A minibinder against the ferric uptake regulation protein

The target was the bacterial ferric uptake regulation protein, a transcriptional regulator of iron balance.

Target sequence: MVRTTKQRAAIAEALRRAARPLLPSEILSEAQQSVPNLNLATIYRNLNLLIEERLVASVHLPGQPARFEIAGHHHHHFHCRQCDKVFDIHACSSAISQLAPKGFAVDDHEVILYGRCPSCGPARQTRAARPRQARR

Starting design, 68 residues: PRRLSIKIEIEIEDDDDDPDAFILKIRVRIGGKEYSLRVRVNPDDGDFEDAVEEAEEEAVEYVKRRLD

This is the structural model for those sequences.
């Protein structure tokens, strides 16, 4: 009970702090800072539970392994082709639903951007990639 | 009712002629059809999310005119 709660909390905190979709290996690296004995099997087990509870969402980009993030409302994903990290872009996508013709229900929509993030290229402001440096 | 998935992919490239601008190569897939357009954007003051939203609106209008 308490150990399971600590493992789950460490995984959720890793996802929350990153504020972007993470690979299981990235989650492991972050969560091991507070729960050193975590392994990938535990990561996958907790991710499955968190997805069932709709607290975590899986992110599937073409030709990419699955990534995971805290479940949220609406946002786009930005894939940096240089470092391979994926970020959230908090843009309003209400115009996209206007493409649904009469008699159709939109099941899902997905907006994926590709480019270079601020760390890999010219500094550009994105919600997920906006440069913020912790100061003393 | 028929179910519909919409996928938009935006490749962001630098504009070789203007370092403050970039080219958005936009592909829209809807109903088994694919549409492509290019939008040049020059976001002032780091309004990247706004530029993306404007480009999406332009892409939606482009596609709507061709769905009919």
């Amino acid at each position: 009970m308490v150990r399971t709660t600590k493992q789950r909390a460490a995984i959720a905190e890793a996802l929350r702090r990153a504020a972007r979709p993470l690979l299981p290996s990235e989650i492991l690296s972050e969560a091991q800072q507070s729960v050193p004995n975590l392994n990938l099997a535990t990561i996958y087990r907790n991710l499955n539970l968190l997805i069932e509870e709709r607290l975590v969402a899986s992110v599937h980009l073409p030709g990419q392994p699955a990534r995971f993030e805290i479940a949220g409302h609406h946002h786009h994903h930005f894939h940096c082709r240089q470092c391979d990290k994926v970020f959230d872009i908090h843009a309003c996508s209400s115009a996209i639903s206007q493409l649904a013709p009469k008699g159709f229900a939109v099941d899902d929509h997905e907006v994926i951007l590709y480019g270079r993030c601020p760390s890999c290229g010219p500094a550009r402001q994105t919600r997920a990639a906006r440069p913020r440096q912790a100061r003393r | 009712p028929r179910r519909l998935s919409i996928k938009i992919e935006i490749e962001i490239e630098d504009d070789d002629d203007d370092p403050d601008a970039f080219i958005l190569k936009i592909r829209v897939r809807i109903g088994g059809k694919e549409y492509s357009l290019r939008v040049r954007v020059n976001p002032d003051d780091g309004d990247f999310e706004d530029a993306v939203e404007e480009a999406e609106e332009e892409a939606v209008e482009y596609v709507k005119r061709r769905l009919d």

The site was an exposed strand edge running from target Ala105 to Tyr114, beside a hydrophobic surface that included target Phe78, Ile96, Leu99 and Leu113. The binder's first strand paired with that edge through backbone hydrogen bonds, and its helix lay over the neighboring surface. Every structure and binding verdict here came from prediction, not measurement.

The first mutant was S5D/K7D/E56I. Ser5 and Lys7, on the binder's first strand, only grazed target Asp108 and Glu110, while Glu56, on its helix, lay against target His76 and hydrogen-bonded to it. The mutant was predicted to bind less avidly than the starting design. Ile56 traded His76 for target Ile96, and Asp5 sat near the like charge of target Asp107. Either change could have been costly.

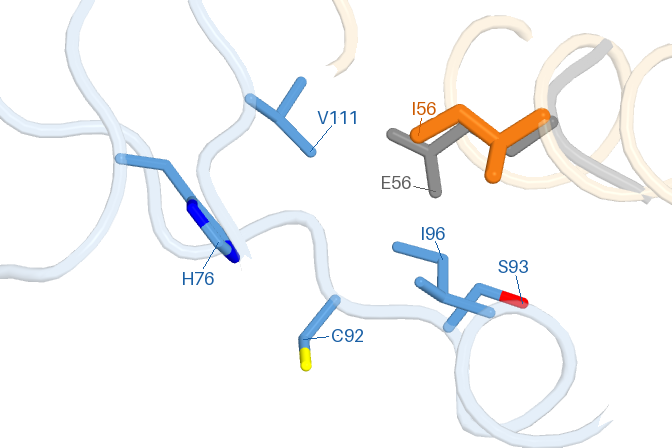
E56I near target His76 and Ile96, with the old side chain gray, the new one orange and target residues blue. Throughout, dashed lines are the polar contacts of just the one model drawn; the description keeps to bonds found in a majority of the models.

E56R, made alone, reversed the charge of the helix residue that bonded to target His76. The computed verdict was reduced binding relative to the start. Arg56 rested on target Ile96 instead, and binder Glu53 lost its hydrogen bond to the backbone of target Cys92. Touching Ile96 apparently did not replace those polar contacts.

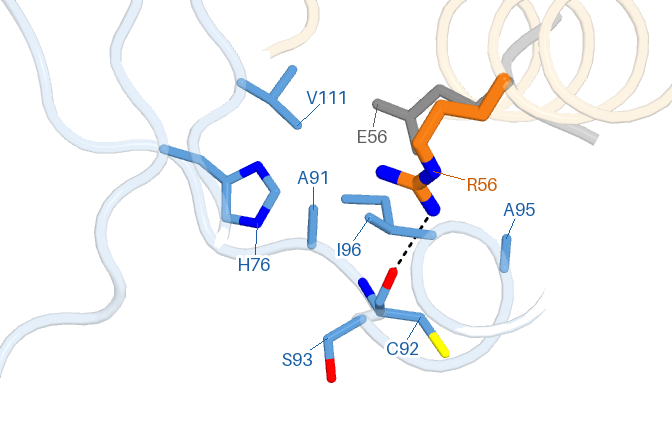
E56R with target His76, Cys92 and Ile96.

L67R replaced a leucine at the end of the binder's helix that touched target Leu99. In the model, this variant performed better than the start and became the best design so far. Arg67 hydrogen-bonded to the backbone of Leu99 and lay against target Pro101. Arginine probably suited the spot because it offered both a long stem for packing and a donor for an exposed carbonyl where the target's helix ended.

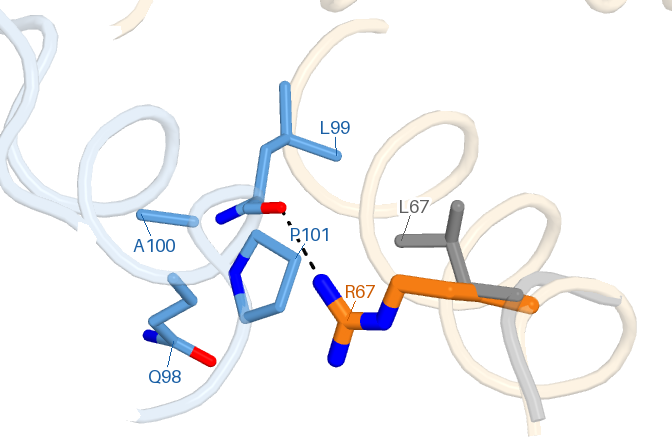
L67R beside target Leu99 and Pro101.

D20A/E49Q/E53Y changed a binder loop residue that brushed target Arg124, and two helix residues: Glu49, against target His90, and Glu53, bonded to the backbone of target Cys92. Carrying these swaps, the binder was expected to bind worse than the best design so far. Ala20 had no lasting contact, Gln49 shifted to target Ile89, and Tyr53 met target Ser93. The missing Cys92 bond was a plausible cause, though not an isolated one.

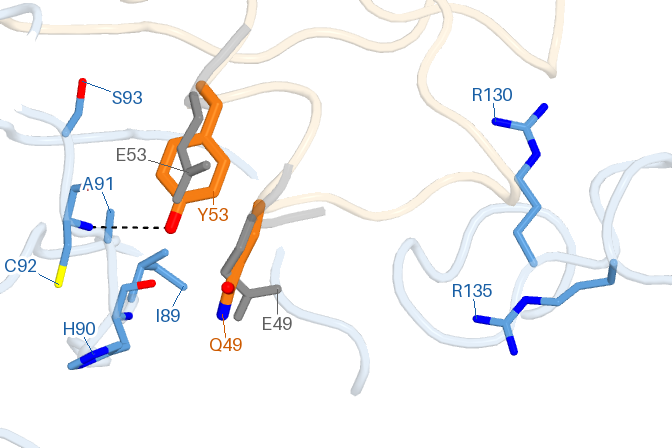
E49Q/E53Y along target Ile89, His90, Cys92 and Ser93.

F48E altered the helix phenylalanine that nestled among target Phe78, Ile89, Leu113 and Ala128. The mutant was predicted to bind less avidly than the best design so far. Glu48 found no stable partner, and binder Ile12 also parted from Phe78. This nonpolar patch probably offered a carboxylate nothing in return for shedding its water.

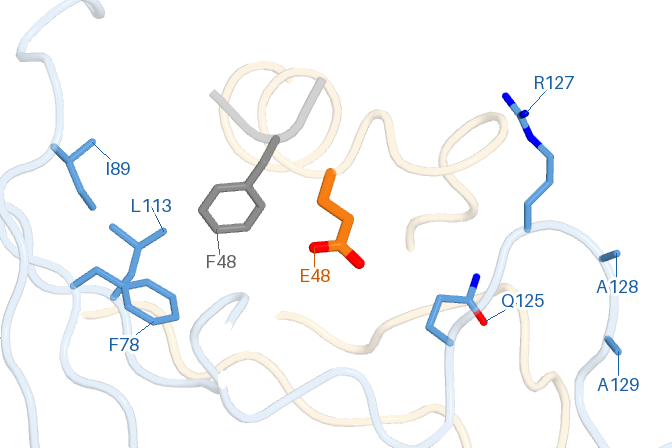
F48E with target Phe78, Ile89, Leu113 and Ala128.

I8W/F48N changed the same phenylalanine together with Ile8, a first-strand residue facing target Ile96 and Val111. The predicted verdict was greatly reduced binding. Asn48 only skimmed target Thr126 to Ala128, while Trp8 kept the strand pairing and also reached target Leu99. Vacating the nonpolar patch likely hurt, and the bulky indole may have added crowding.

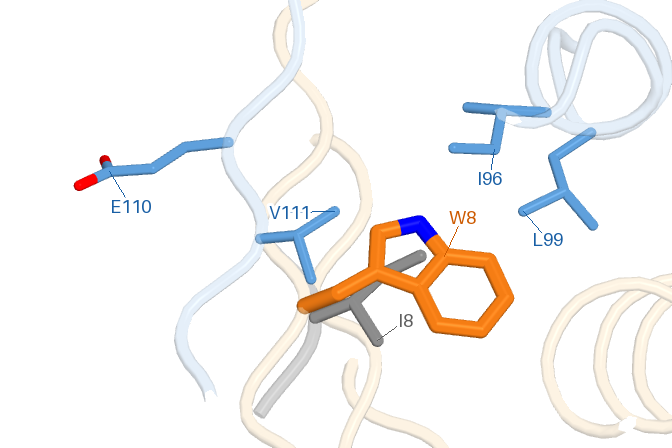
I8W among target Ile96, Leu99 and Val111.

E56T put a short, branched side chain in place of the binder glutamate bonded to target His76. The variant performed worse in the model than the best design so far. Thr56 touched target Ile96 but not His76, and binder Glu53 again lost its bond to target Cys92. Threonine was presumably too short to take over the glutamate's role.

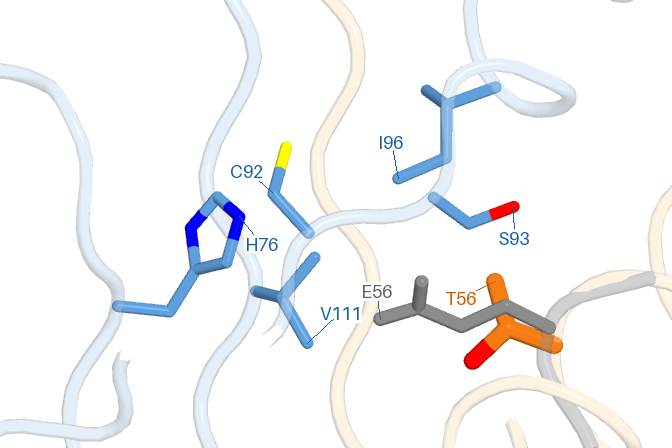
E56T near target His76, Cys92 and Ile96.

I30M/D50S changed Ile30, which touched target Leu99 from the binder's second strand, and Asp50, a helix residue with no regular target partner. With both swaps, the binder was predicted to bind better than the best design so far, and both were carried forward. Met30 still touched Leu99, Ser50 stayed clear of the target, and binder Leu4 gained contact with target Ala100. Such small differences did not explain the gain or show which swap supplied it.

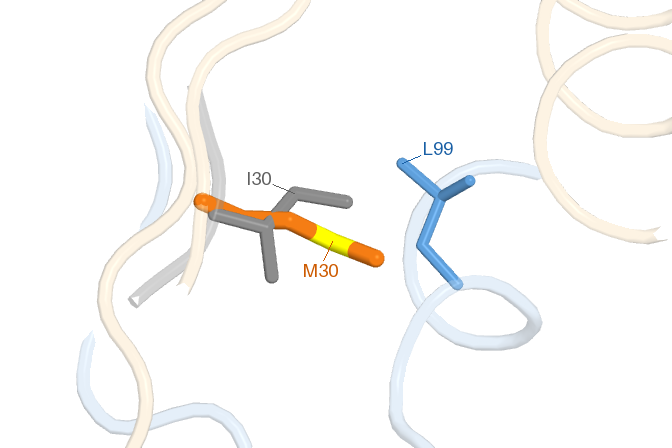
I30M beside target Leu99.

E9L/M30F/E56D altered binder residues lying against target Tyr114, Leu99 and His76, respectively. The mutant was expected to bind less avidly than the best design so far. Leu9 touched target Ile112 as well as Tyr114, Phe30 stayed on Leu99, and Asp56 kept the hydrogen bond to His76 but no longer lay against it. The shorter acid may have fitted less snugly, although the other swaps could also have been responsible.

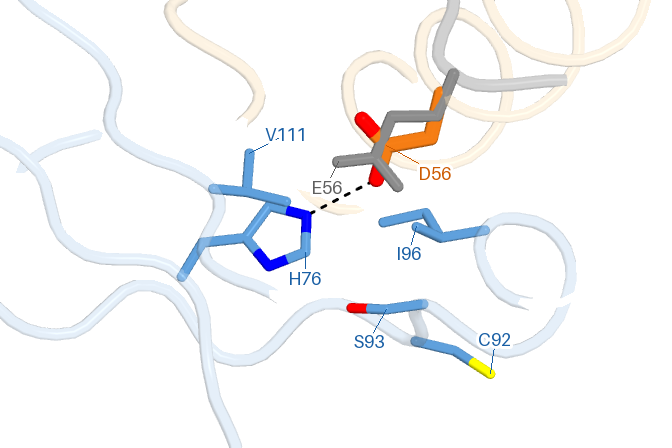
E56D with target His76 and Ser93.

In P1L/E11A/V63F, the binder's terminal Pro1 had grazed target Gly103 and Ala105, its strand residue Glu11 had formed a salt bridge with target Arg81, and its helix residue Val63 had touched target Leu99. The computed verdict was sharply reduced binding. Leu1 settled onto Gly103 and Ala105 and Phe63 remained on Leu99, but Ala11 could not keep the salt bridge. That loss, perhaps with excess bulk at position 63, was a likely cause.

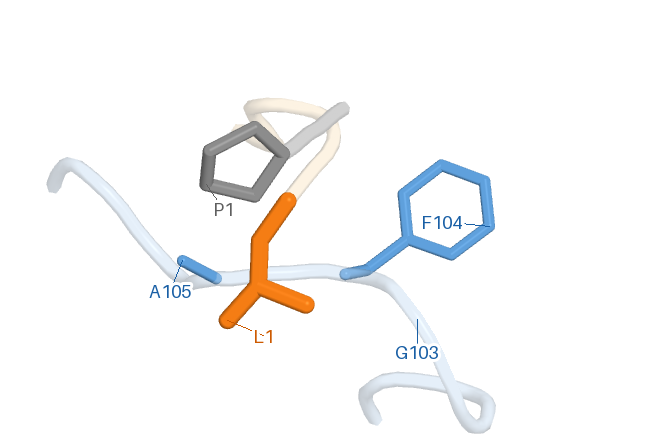
P1L next to target Gly103, Phe104 and Ala105.

I8Y/D14T changed two residues of the binder's first strand: Ile8, against target Ile96 and Val111, and Asp14, which made a salt bridge with target Arg124 and a hydrogen bond with target Gln125. In the model, the variant performed far worse than the best design so far. Thr14 lost both partners, while Tyr8 extended to target Leu99 as tryptophan had. Both aromatics at position 8 thus accompanied large predicted losses, but each came with a second swap that removed contacts.

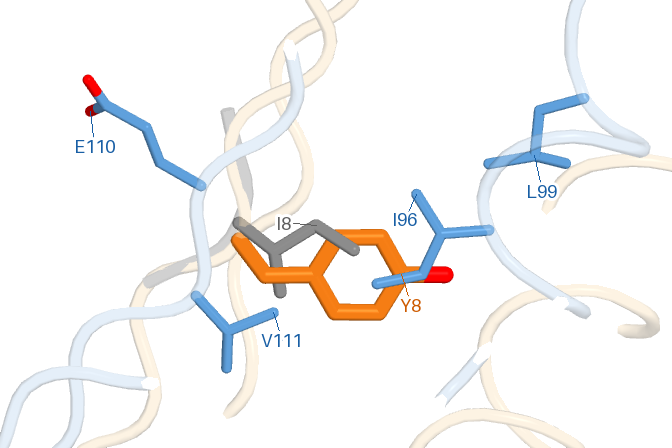
I8Y among target Ile96, Leu99 and Val111.

I6V/I8M/E11D made conservative swaps along the same strand. Binder Ile6 had touched target Ile96, Leu99, Val106 and His109, binder Ile8 had faced target Ile96 and Val111, and binder Glu11 had paired with target Arg81. Carrying all three, the binder was predicted to bind better, and it became the best design so far. Val6 gave up only His109, Met8 kept its predecessor's partners, and Asp11 held the salt bridge while adding contact with target Tyr114. Binder Ile12 and Asp14 also gained backbone-mediated hydrogen bonds with target Gln125. The strand may have seated more comfortably, but no one swap could be credited.

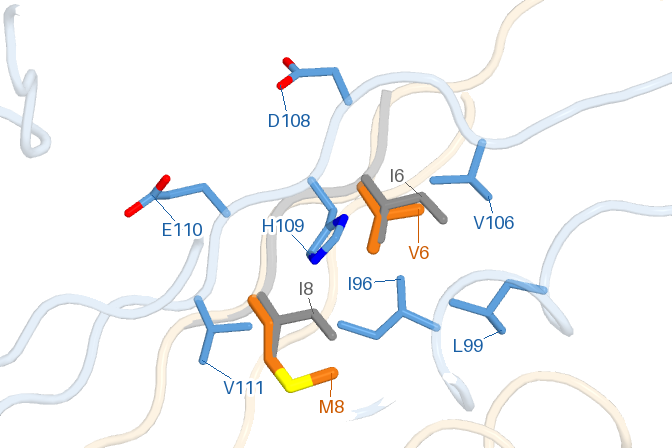
I6V/I8M with target Ile96, Leu99, Val106 and Val111.

E9D shortened the first-strand glutamate that lay on target Tyr114 and hydrogen-bonded to it. The mutant was predicted to bind less avidly than the best design so far. Asp9 still touched the tyrosine but lost the hydrogen bond, and the new bonds to target Gln125 disappeared too. Since the charge was unchanged, reach was probably what mattered.

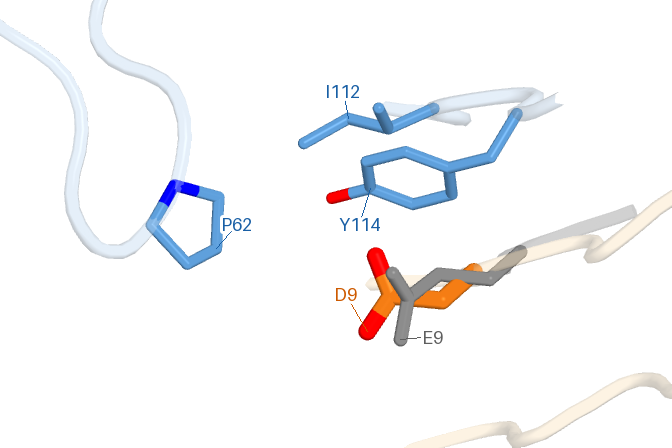
E9D near target Pro62, Ile112 and Tyr114.

R2I/E9A/A21S changed that glutamate again, along with binder Arg2, which lay on target Phe104 at the start of the strand, and binder Ala21, a loop residue that brushed target Thr126. The modelled verdict was reduced binding. Ile2 preserved the arginine's contacts, Ser21 had no lasting partner, and Ala9 scarcely reached target Tyr114. The bonds to target Gln125 were lost again, and the resemblance to E9D pointed toward position 9.

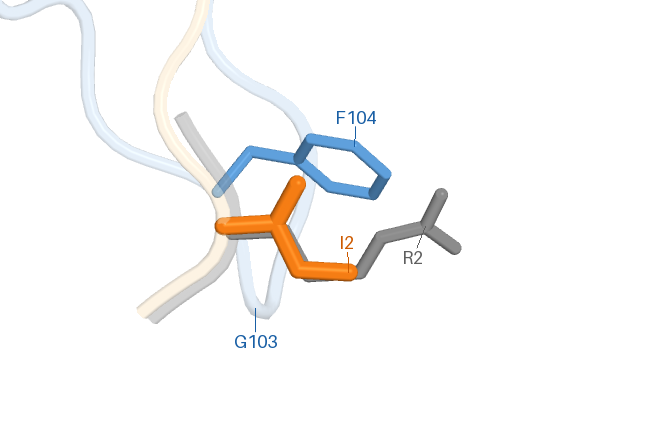
R2I beside target Gly103 and Phe104.

L4Y/E56H replaced binder Leu4, a strand residue against target Val106, and binder Glu56, by then hydrogen-bonded to both target His76 and Ser93. The variant was computed to perform far worse than the best design so far. Tyr4 spread onto target Ala100, Pro101 and Phe104, but His56 made neither hydrogen bond, and binder Met8 lost touch with target Ile96. The broken polar contacts likely contributed, and the larger ring at position 4 may have disturbed nearby packing.

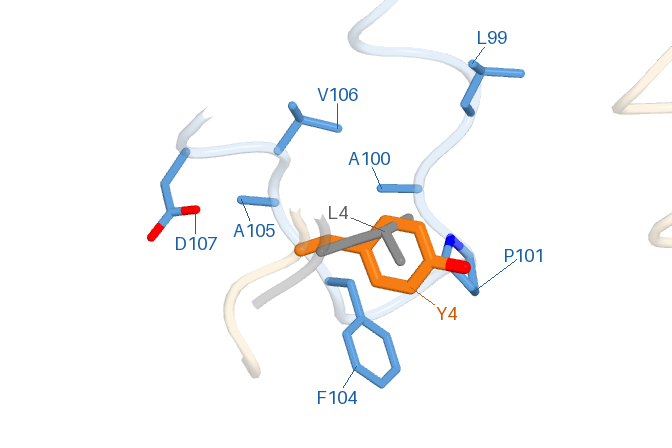
L4Y with target Ala100, Pro101, Phe104 and Val106.

L4K/R67M exchanged the binder leucine on target Val106 and the binder arginine bonded to the backbone of target Leu99. With this pair, the binder was expected to bind far worse than the best design so far. Lys4 left Val106 for target Pro101 and Phe104, and Met67 touched Leu99 without a hydrogen bond. A charge in nonpolar surroundings and a missing donor could each have played a part.

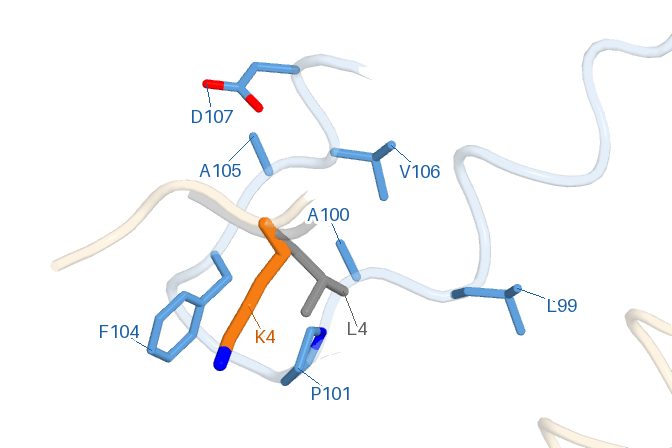
L4K near target Pro101, Phe104 and Val106.

R3L replaced a first-strand arginine that lay against target Asp107 and formed a salt bridge with it. The mutant was predicted to bind about as avidly as the best design so far, and the swap was not kept. Leu3 still touched Asp107, so the salt bridge seemed to add little. The bonds to target Gln125 vanished here as well, suggesting that their loss alone did not explain the results at position 9.

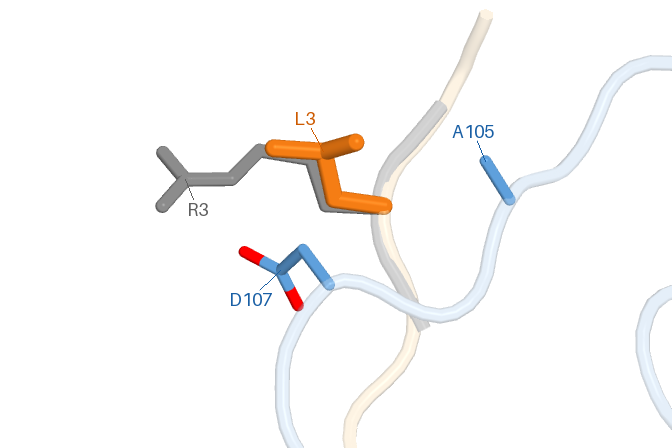
R3L next to target Ala105 and Asp107.

M8L/V63I changed the binder's strand methionine on target Ile96 and Val111 and its helix valine on target Leu99. The predicted verdict was reduced binding. Both new side chains kept the same partners, although contacts with target Gln125 again fell away. The contacts offered no clear explanation, and a subtle mismatch of shape was one possibility.

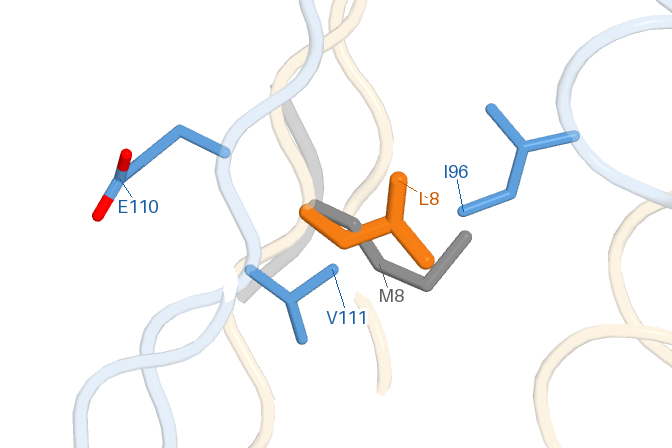
M8L with target Ile96 and Val111.

The best design overall carried I6V/I8M/E11D/I30M/D50S/L67R and was predicted to bind far better than the start, with a confidently modelled interface.

Final sequence: PRRLSVKMEIDIEDDDDDPDAFILKIRVRMGGKEYSLRVRVNPDDGDFESAVEEAEEEAVEYVKRRRD

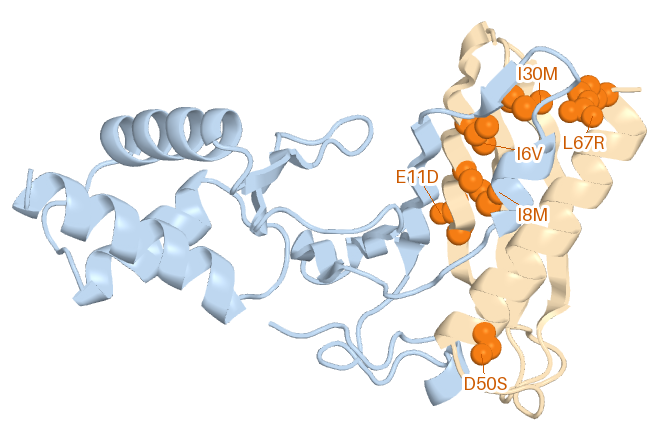
The final complex, with the target pale blue, the binder pale orange and side chains that differ from the start as orange spheres.

The predictions favored a binder strand paired along target Gly103 to Tyr114, with moderately sized nonpolar side chains on one face: Leu4, Val6, Met8, Ile10 and Ile12. On the other face they favored a glutamate at binder position 9, long enough to hydrogen-bond to target Tyr114, and an acid at position 11 for target Arg81, while position 3 tolerated losing its charge. Binder Asp14 and Asp16 engaged the target loop at Arg124 and Gln125.

On the binder's helix, the predictions favored Phe48 in the patch around target Phe78, Ile89 and Leu113, Glu53 at the backbone of target Cys92, Glu56 against target His76, and Arg67 at the backbone of target Leu99. Binder Met30, Val60 and Val63 covered that leucine's side chain. The clearest things to avoid were an acid at position 48, a shorter side chain at position 9 and replacing Glu56, since every substitute tried there came with weaker predicted binding. Aromatics at positions 4 and 8 and lysine at position 4 also looked unfavorable, though they were only tried alongside other swaps. Extra contact from a larger side chain was no assurance of better predicted binding.